The target is small ribosomal subunit protein uS17 from the Patescibacteria group.

Target sequence: MKQVTPQTPAAKPPHRRFSGEVVSVSGQKTVRVKVETIKMHPKYRKQYTTRKHFAVHDEKNAAQVGNVILFEECRPLSKTKRWRLIAVVK

Starting binder sequence: DEDLMDILINFLYNRYYKKPLSYRVKRFIRYFIYSAENAPYMKRDQLRVLEEMERKLEELLREVRSERDRRVIRLMIEFVRVIYELLQ

Co-folded model of the target and the binder:
Amino acid sequence: MKQVTPQTPAAKPPHRRFSGEVVSVSGQKTVRVKVETIKMHPKYRKQYTTRKHFAVHDEKNAAQVGNVILFEECRPLSKTKRWRLIAVVK
Amino acid sequence: DEDLMDILINFLYNRYYKKPLSYRVKRFIRYFIYSAENAPYMKRDQLRVLEEMERKLEELLREVRSERDRRVIRLMIEFVRVIYELLQ
């Protein structure tokens, strides 16, 4: 009997994921992404927006400036890149 | 770690607080944030919420005339679709 248990991401600690807007694209498979952080719950709507920038690895050069993307934490690809592209939203 | 629904909720908050959106669109965003926050516990429930969100956003898109609002609604539809596919 074959057990098909996801041994992949579901079985280990989830990688941190964010969404953000691409503000620049490097021809070296890197995009710079702006993420605005806001409290999620209506009860805590009194908050301030913070802006952080991430260097995100874009293996297929799929993202363009202005795209909204999903990206996730991964093992460091270099000293400064520990994030990789999951999906382009638009 | 972060749930894909939490990513969607944060995106909706950004559209709610940061865009000069019409009252009608803002009301829809508040409704969907509330719905998403109250149905996060099972994958099946999350998929059901996303299906309803997409349907209602498509209805809203047919009614809204402002191109600014329409661009935001289209982006919300695409985001919901991406999250839906990732949860499949």
């Amino acid at each position: 009997m074959k057990q098909v248990t996801p041994q992949t991401p579901a079985a280990k600690p989830p990688h941190r994921r964010f969404s953000g807007e691409v503000v620049s694209v490097s021809g070296q498979k890197t995009v710079r992404v702006k993420v605005e952080t806001i409290k999620m719950h209506p009860k805590y709507r009194k908050q301030y927006t913070t802006r952080k920038h991430f260097a995100v690895h874009d293996e297929k050069n799929a993202a363009q400036v202005g795209n909204v993307i999903l990206f996730e934490e991964c093992r460091p690809l270099s000293k400064t890149k520990r994030w990789r592209l999951i999906a382009v939203v638009k | 770690d972060e749930d894909l629904m939490d990513i969607l909720i944060n995106f909706l908050y950004n559209r709610y607080y940061k865009k000069p959106l019409s009252y009608r669109v803002k009301r829809f965003i508040r409704y969907f944030i509330y719905s998403a926050e109250n149905a996060p516990y099972m994958k099946r429930d999350q998929l059901r919420v996303l299906e309803e969100m997409e349907r209602k956003l498509e209805e809203l898109l047919r009614e809204v005339r402002s191109e600014r609002d329409r661009r935001v609604i289209r982006l919300m539809i695409e985001f919901v679709r991406v999250i839906y596919e990732l949860l499949q």

Every structure and outcome here comes from a model, and none has been tested at the bench.

## Step 1: Glu78

In the starting design, our first reference, binder Glu78 on helix 4 only grazes target Val89. What does E78A do?

Prediction: The design ranks far better and becomes the reference. Ala78 nestles against Val89, while binder Tyr17 gains contact with target Gln47 and binder Tyr13 loses a hydrogen bond to target Met40. A small, uncharged side chain probably suits the nonpolar valine.

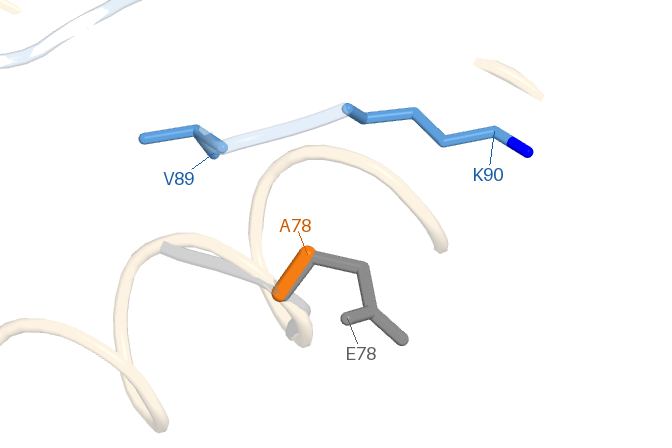
E78A beside target Val89 and Lys90, with the old side chain gray, the new one orange and target residues blue. Each close-up shows one of several predicted models, with close polar atoms joined by dashes; some don't hold up in repeat predictions, and the text doesn't count them.

## Step 2: Leu4 and Lys18

On binder helix 1, Leu4 touches target Arg17, and Lys18 lies near the like-charged target Arg51. How do L4Y and K18E fare?

Prediction: They rank worse. Tyr4 hydrogen-bonds to Arg17 and reaches target Leu70, while Glu18 finds no lasting partner. Binder Asp3 loses its salt bridge to Arg17, which may outweigh the gains.

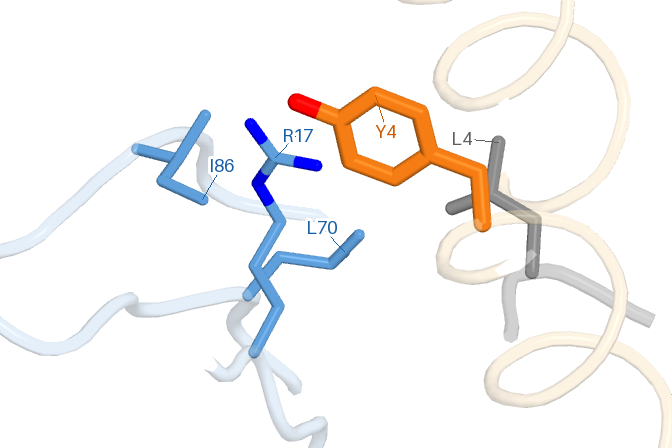
L4Y with target Arg17, Leu70 and Ile86.

## Step 3: Leu4 and Tyr13

Binder Leu4 rests on target Arg17, and binder Tyr13 on target Ile38. What follows from L4V with Y13G?

Prediction: The pair ranks far worse, and the model cannot place the binder reliably. Both edits remove contact surface, and glycine may also loosen helix 1.

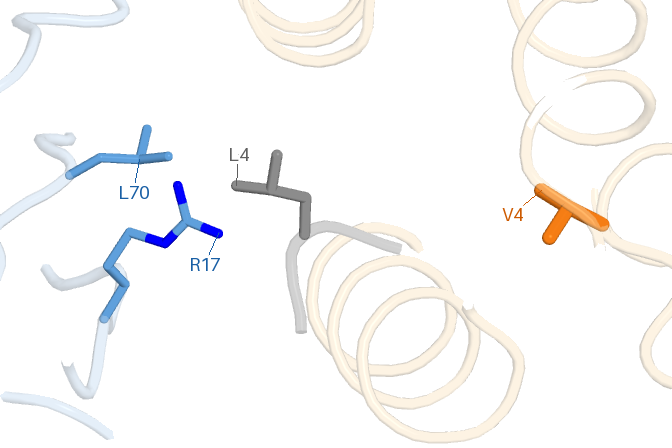
L4V laid onto the reference pose, with target Arg17 and Leu70.

## Step 4: Ile7 and Leu75

Binder Ile7 lies against target Arg17, Phe18 and Ser19, and binder Leu75 against target Lys90. What about I7T with L75A?

Prediction: This ranks far worse, with no dependable docking. Each interface helix gives up nonpolar bulk, and either loss could be responsible.

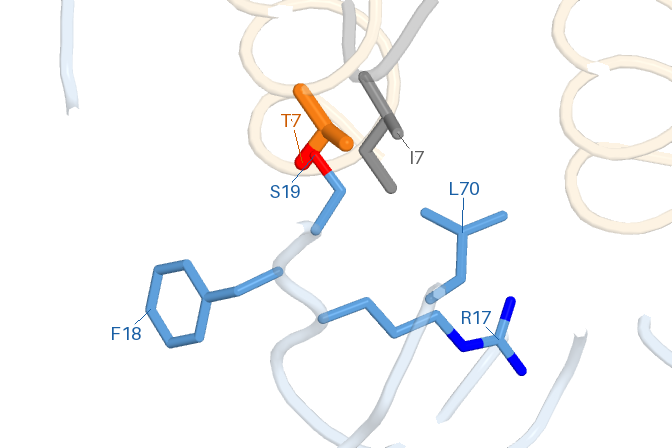
I7T with target Arg17, Phe18, Ser19 and Leu70.

## Step 5: Asn10 and Asn14

Binder Asn10 hydrogen-bonds to the backbone of target Glu36 and Ile38 and touches Thr37. Binder Asn14 also bonds to the Glu36 backbone and touches Ile38. How do N10M and N14R compare?

Prediction: Far worse is how they rank, and the binder's position becomes uncertain. Methionine cannot reproduce the amide's hydrogen bonds, and arginine may be too long here.

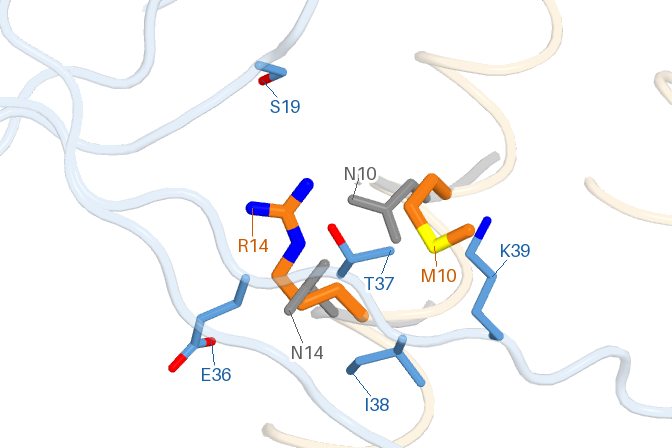
N10M and N14R with target Ser19, Glu36, Thr37, Ile38 and Lys39.

## Step 6: Asn14 and Phe79

Binder Asn14 meets target Glu36 and Ile38, while binder Phe79 covers target Ser19, Val68, Leu70 and Val89. What happens with N14Y and F79V?

Prediction: The design ranks far worse and has no convincing placement. Valine probably cannot span the ring's largely nonpolar patch, though crowding by Tyr14 could also matter.

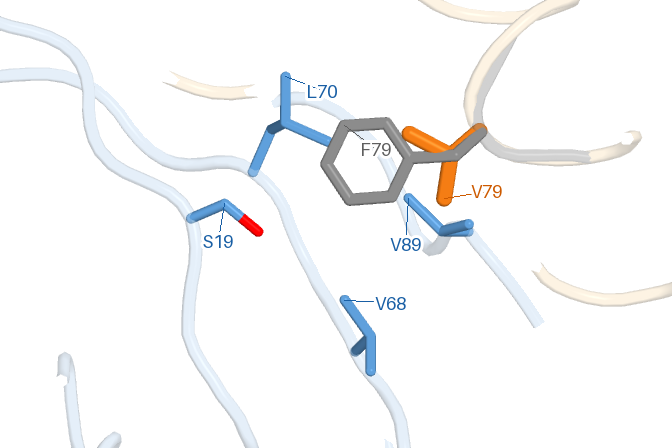
F79V laid onto the reference pose, with target Ser19, Val68, Leu70 and Val89.

## Step 7: Phe11 and Lys18

Binder Phe11 has no regular target contact, and binder Lys18 sits near target Arg51. What do F11M and K18S do?

Prediction: Together they rank far worse. Neither new residue engages the target, and target Leu70 exchanges binder Phe79 for binder Ile7. Phe11 may support the binder's fold, but the contacts leave the cause unclear.

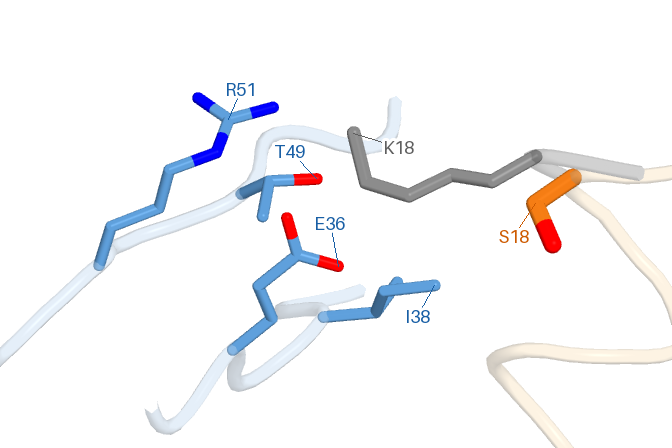
K18S with target Glu36, Ile38, Thr49 and Arg51.

## Step 8: Asn14 and Arg15

Binder Asn14 holds the backbone of target Glu36 and touches Ile38, while binder Arg15 brushes target Val68. Where do N14F and R15I land?

Prediction: They rank far worse, leaving the docking unresolved. Every large replacement at position 14 has now fared badly, suggesting limited room, although each came with another edit.

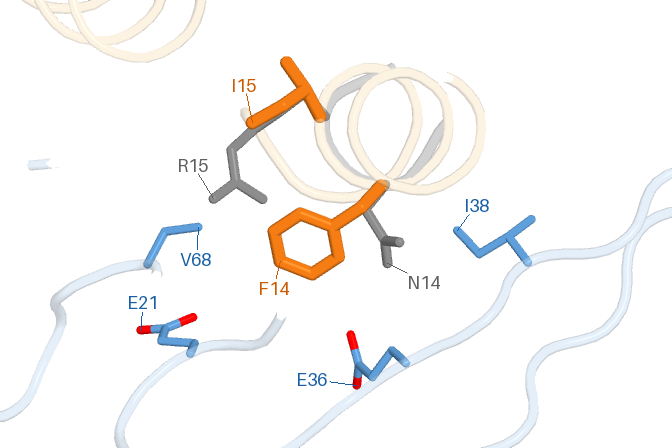
N14F and R15I laid onto the reference pose, with target Glu21, Glu36, Ile38 and Val68.

## Step 9: Leu75 and Ala78

Binder Leu75 contacts target Lys90, and binder Ala78 contacts target Val89. What comes of L75V with A78I?

Prediction: The result ranks far worse. Ile78 still meets Val89, but Val75 only skims Val89 and Lys90. Shorter reach at 75 or extra bulk at 78 may unseat helix 4.

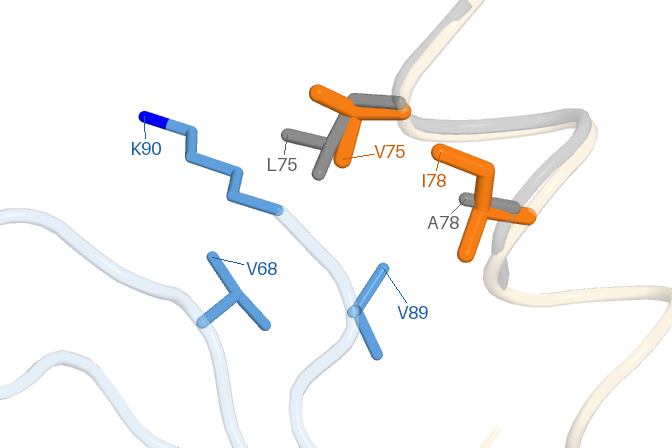
L75V and A78I with target Val68, Val89 and Lys90.

## Step 10: Arg15 and Arg74

Binder Arg15 lightly touches target Val68, and binder Arg74 on helix 4 has no steady partner. How do R15Q and R74E fare?

Prediction: The pair ranks better, and both edits enter the reference. Glu74 forms a salt bridge with target Lys90, while Gln15 stays clear of the target. Less positive charge may suit this basic protein, but this step cannot divide the credit.

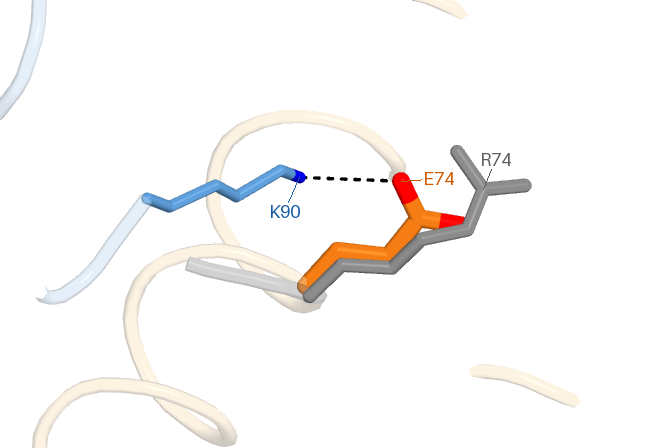
R74E with target Lys90.

## Step 11: Asp3

In the current reference, binder Asp3 near the start of helix 1 makes no lasting target contact. What does D3Q do?

Prediction: The ranking is about level, so Asp3 stays. Gln3 hydrogen-bonds to the backbone of target His15 and Arg17 and touches Arg16 and Arg17. Binder Leu4 loses Arg17, so the changes may cancel.

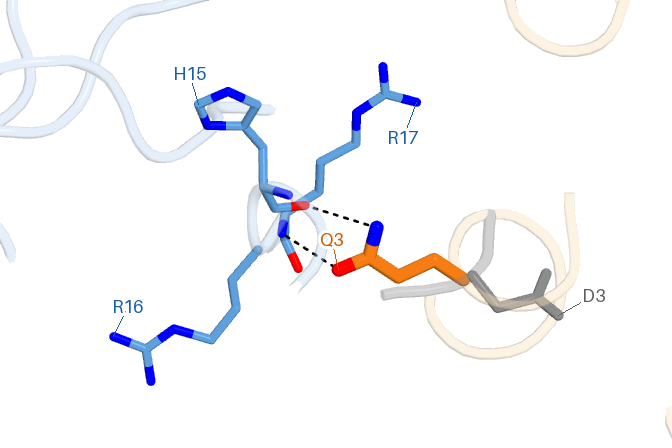
D3Q with target His15, Arg16 and Arg17.

## Step 12: Arg30 and Glu74

Binder Arg30 on helix 2 makes no regular target contact, while binder Glu74 pairs with target Lys90. What about R30Q with E74L?

Prediction: This design ranks worse. Neither new residue engages the target. The salt bridge is gone, but an exposed leucine or a change within helix 2 could equally explain the drop.

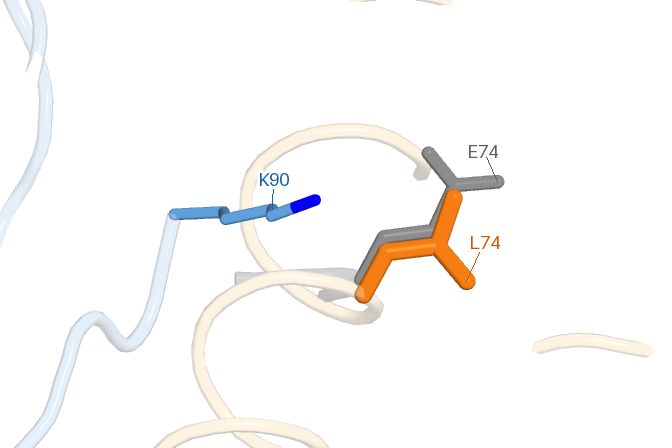
E74L with target Lys90.

## Step 13: Ile33

Binder Ile33, also on helix 2, has no persistent contact with the target. What is the effect of I33Q?

Prediction: It ranks worse. Gln33 makes no steady contact either, so the interface offers no explanation. Isoleucine may help hold the binder's helices together.

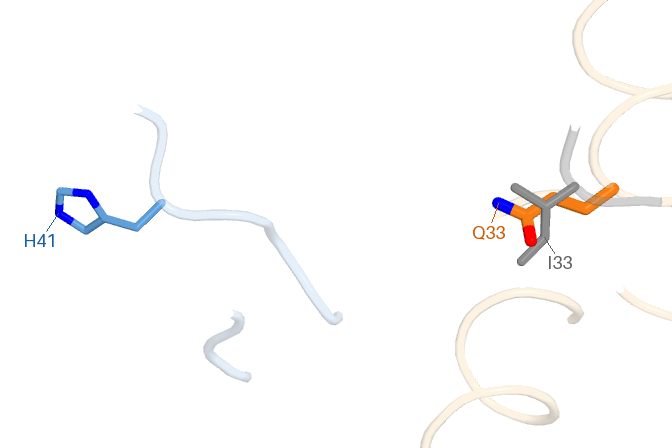
I33Q with target His41.

## Step 14: Ile7

Binder Ile7 sits against target Arg17 and Phe18. How does I7A compare?

Prediction: This lone edit ranks far worse. Ala7 only grazes target Ser19 and Leu70, and binder Tyr13 loses target Ile38, although binder Tyr17 and Ile83 pick up contacts. Isoleucine's bulk probably seats helix 1, which also fits step 4.

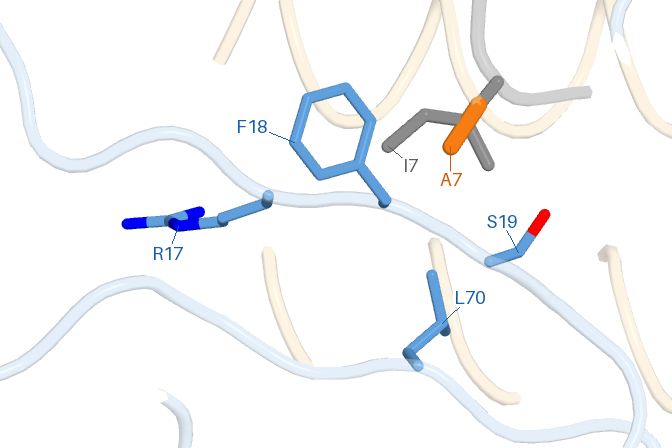
I7A with target Arg17, Phe18, Ser19 and Leu70.

## Step 15: Glu74

Binder Glu74 forms a salt bridge with target Lys90. What happens when E74R restores the original residue?

Prediction: The ranking hardly moves, and the reference keeps Glu74. Arg74 has no steady target partner, so the bridge seems dispensable. This points toward R15Q as a source of the gain in step 10.

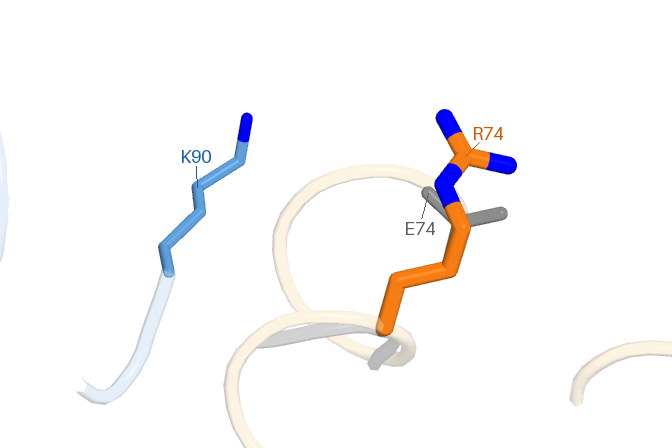
E74R with target Lys90.

## Step 16: Tyr13 and Asn14

Binder Tyr13 and Asn14 both touch target Ile38, and Asn14 hydrogen-bonds to the backbone of target Glu36. What do Y13M and N14V do?

Prediction: They rank better and are both carried forward. Met13 and Val14 keep contact with Ile38, and Val14 lies against Glu36 without the hydrogen bond. Modestly sized nonpolar side chains probably suit Ile38, though neither edit is tried alone.

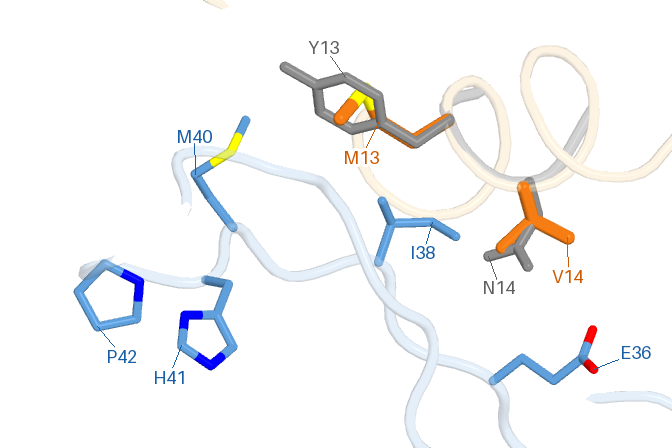
N14V and Y13M with target Glu36, Ile38, Met40, His41 and Pro42.

## Step 17: Tyr17 and Ala78

Binder Tyr17 leans on target Ile38 and Gln47, while binder Ala78 now just brushes target Val89 and Lys90. How do Y17F and A78L fare?

Prediction: The pair ranks far worse, and the binder shifts. Phe17 keeps the same partners and Leu78 meets Lys90, but binder Val14 loses target Glu36 and binder Leu75 loses target Val68. Bulk at 78 may displace helix 4, though the missing hydroxyl could contribute.

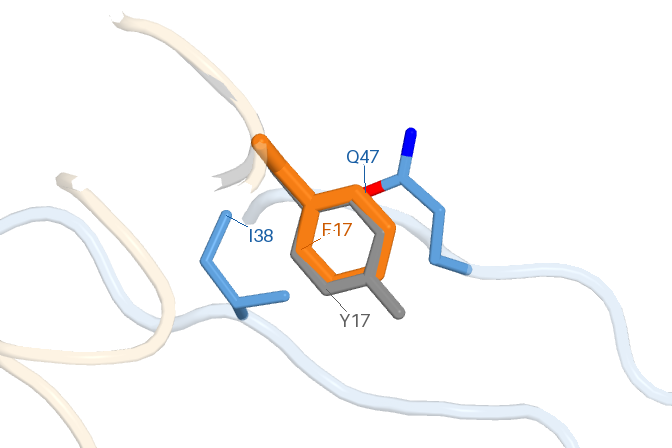
Y17F with target Ile38 and Gln47.

## Step 18: Asp1 and Glu74

Binder Asp1, in the opening loop, forms a salt bridge with target Arg17, as binder Glu74 does with target Lys90. What follows from D1I with E74Y?

Prediction: The design ranks far worse, with no trustworthy placement. Since the Glu74 bridge appears dispensable, losing Asp1 or adding exposed nonpolar side chains is the likelier cause.

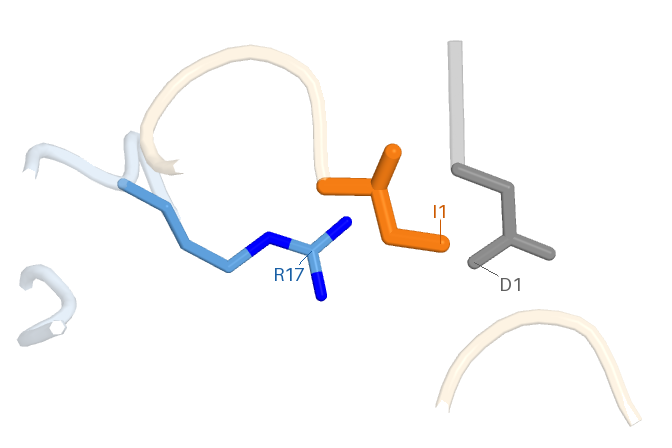
D1I laid onto the reference pose, with target Arg17.

## Step 19: Leu75

Binder Leu75 now rests on target Val68. What does L75M do?

Prediction: It ranks about the same, and Leu75 remains. Met75 keeps Val68 and also reaches target Lys90. Either long nonpolar side chain seems to serve.

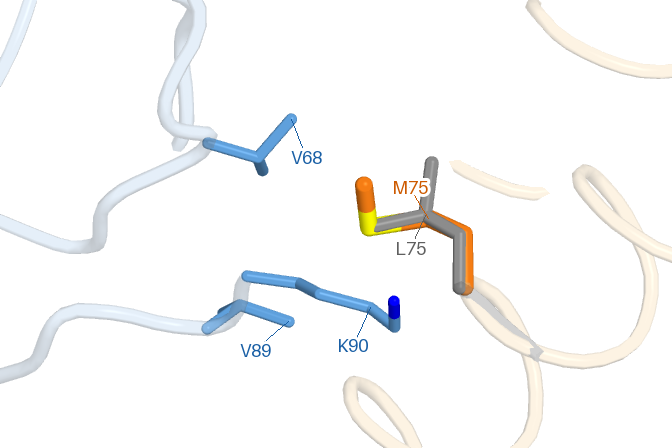
L75M with target Val68, Val89 and Lys90.

## What this target wants

The best design is the reference from step 16, carrying Y13M, N14V, R15Q, R74E and E78A. It ranks far better than the start and has a confidently predicted interface.

Final binder sequence: DEDLMDILINFLMVQYYKKPLSYRVKRFIRYFIYSAENAPYMKRDQLRVLEEMERKLEELLREVRSERDRRVIELMIAFVRVIYELLQ

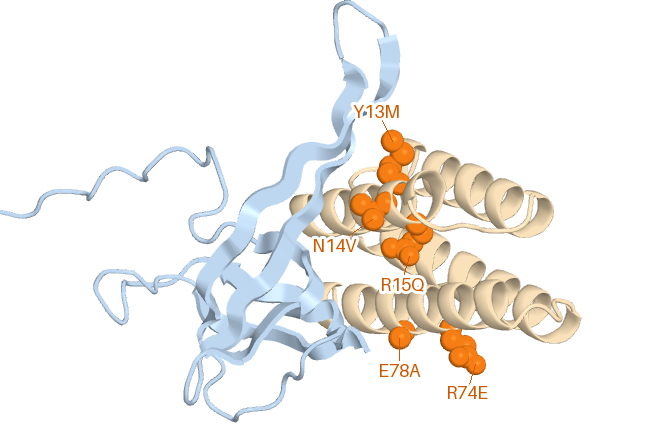
The final complex, with the target pale blue, the binder pale orange and side chains that differ from the start as orange spheres.

The predictions favor a binder that lays helices 1 and 4 against the target's strands. On helix 1, they favor acidic residues and Leu4 near target Arg17, a bulky nonpolar Ile7, and an amide at position 10 for the backbone of target Glu36 and Ile38. Met13, Val14 and Tyr17 gather around Ile38, with uncharged Gln15 nearby.

On helix 4, they favor a small alanine at 78, leucine or methionine at 75 against target Val68, and the Phe79 ring over target Ser19, Val68, Leu70 and Val89, with binder Val82 alongside. Position 74 accepts glutamate or arginine.

The clearest things to avoid are shrinking binder Ile7 to alanine and turning binder Ile33 into polar glutamine. Paired edits also argue, less firmly, against large side chains at 14 or 78, short ones at 75 or 79, and replacing Asp1, Asn10 or Lys18. An added hydrogen bond or salt bridge does not by itself improve predicted binding.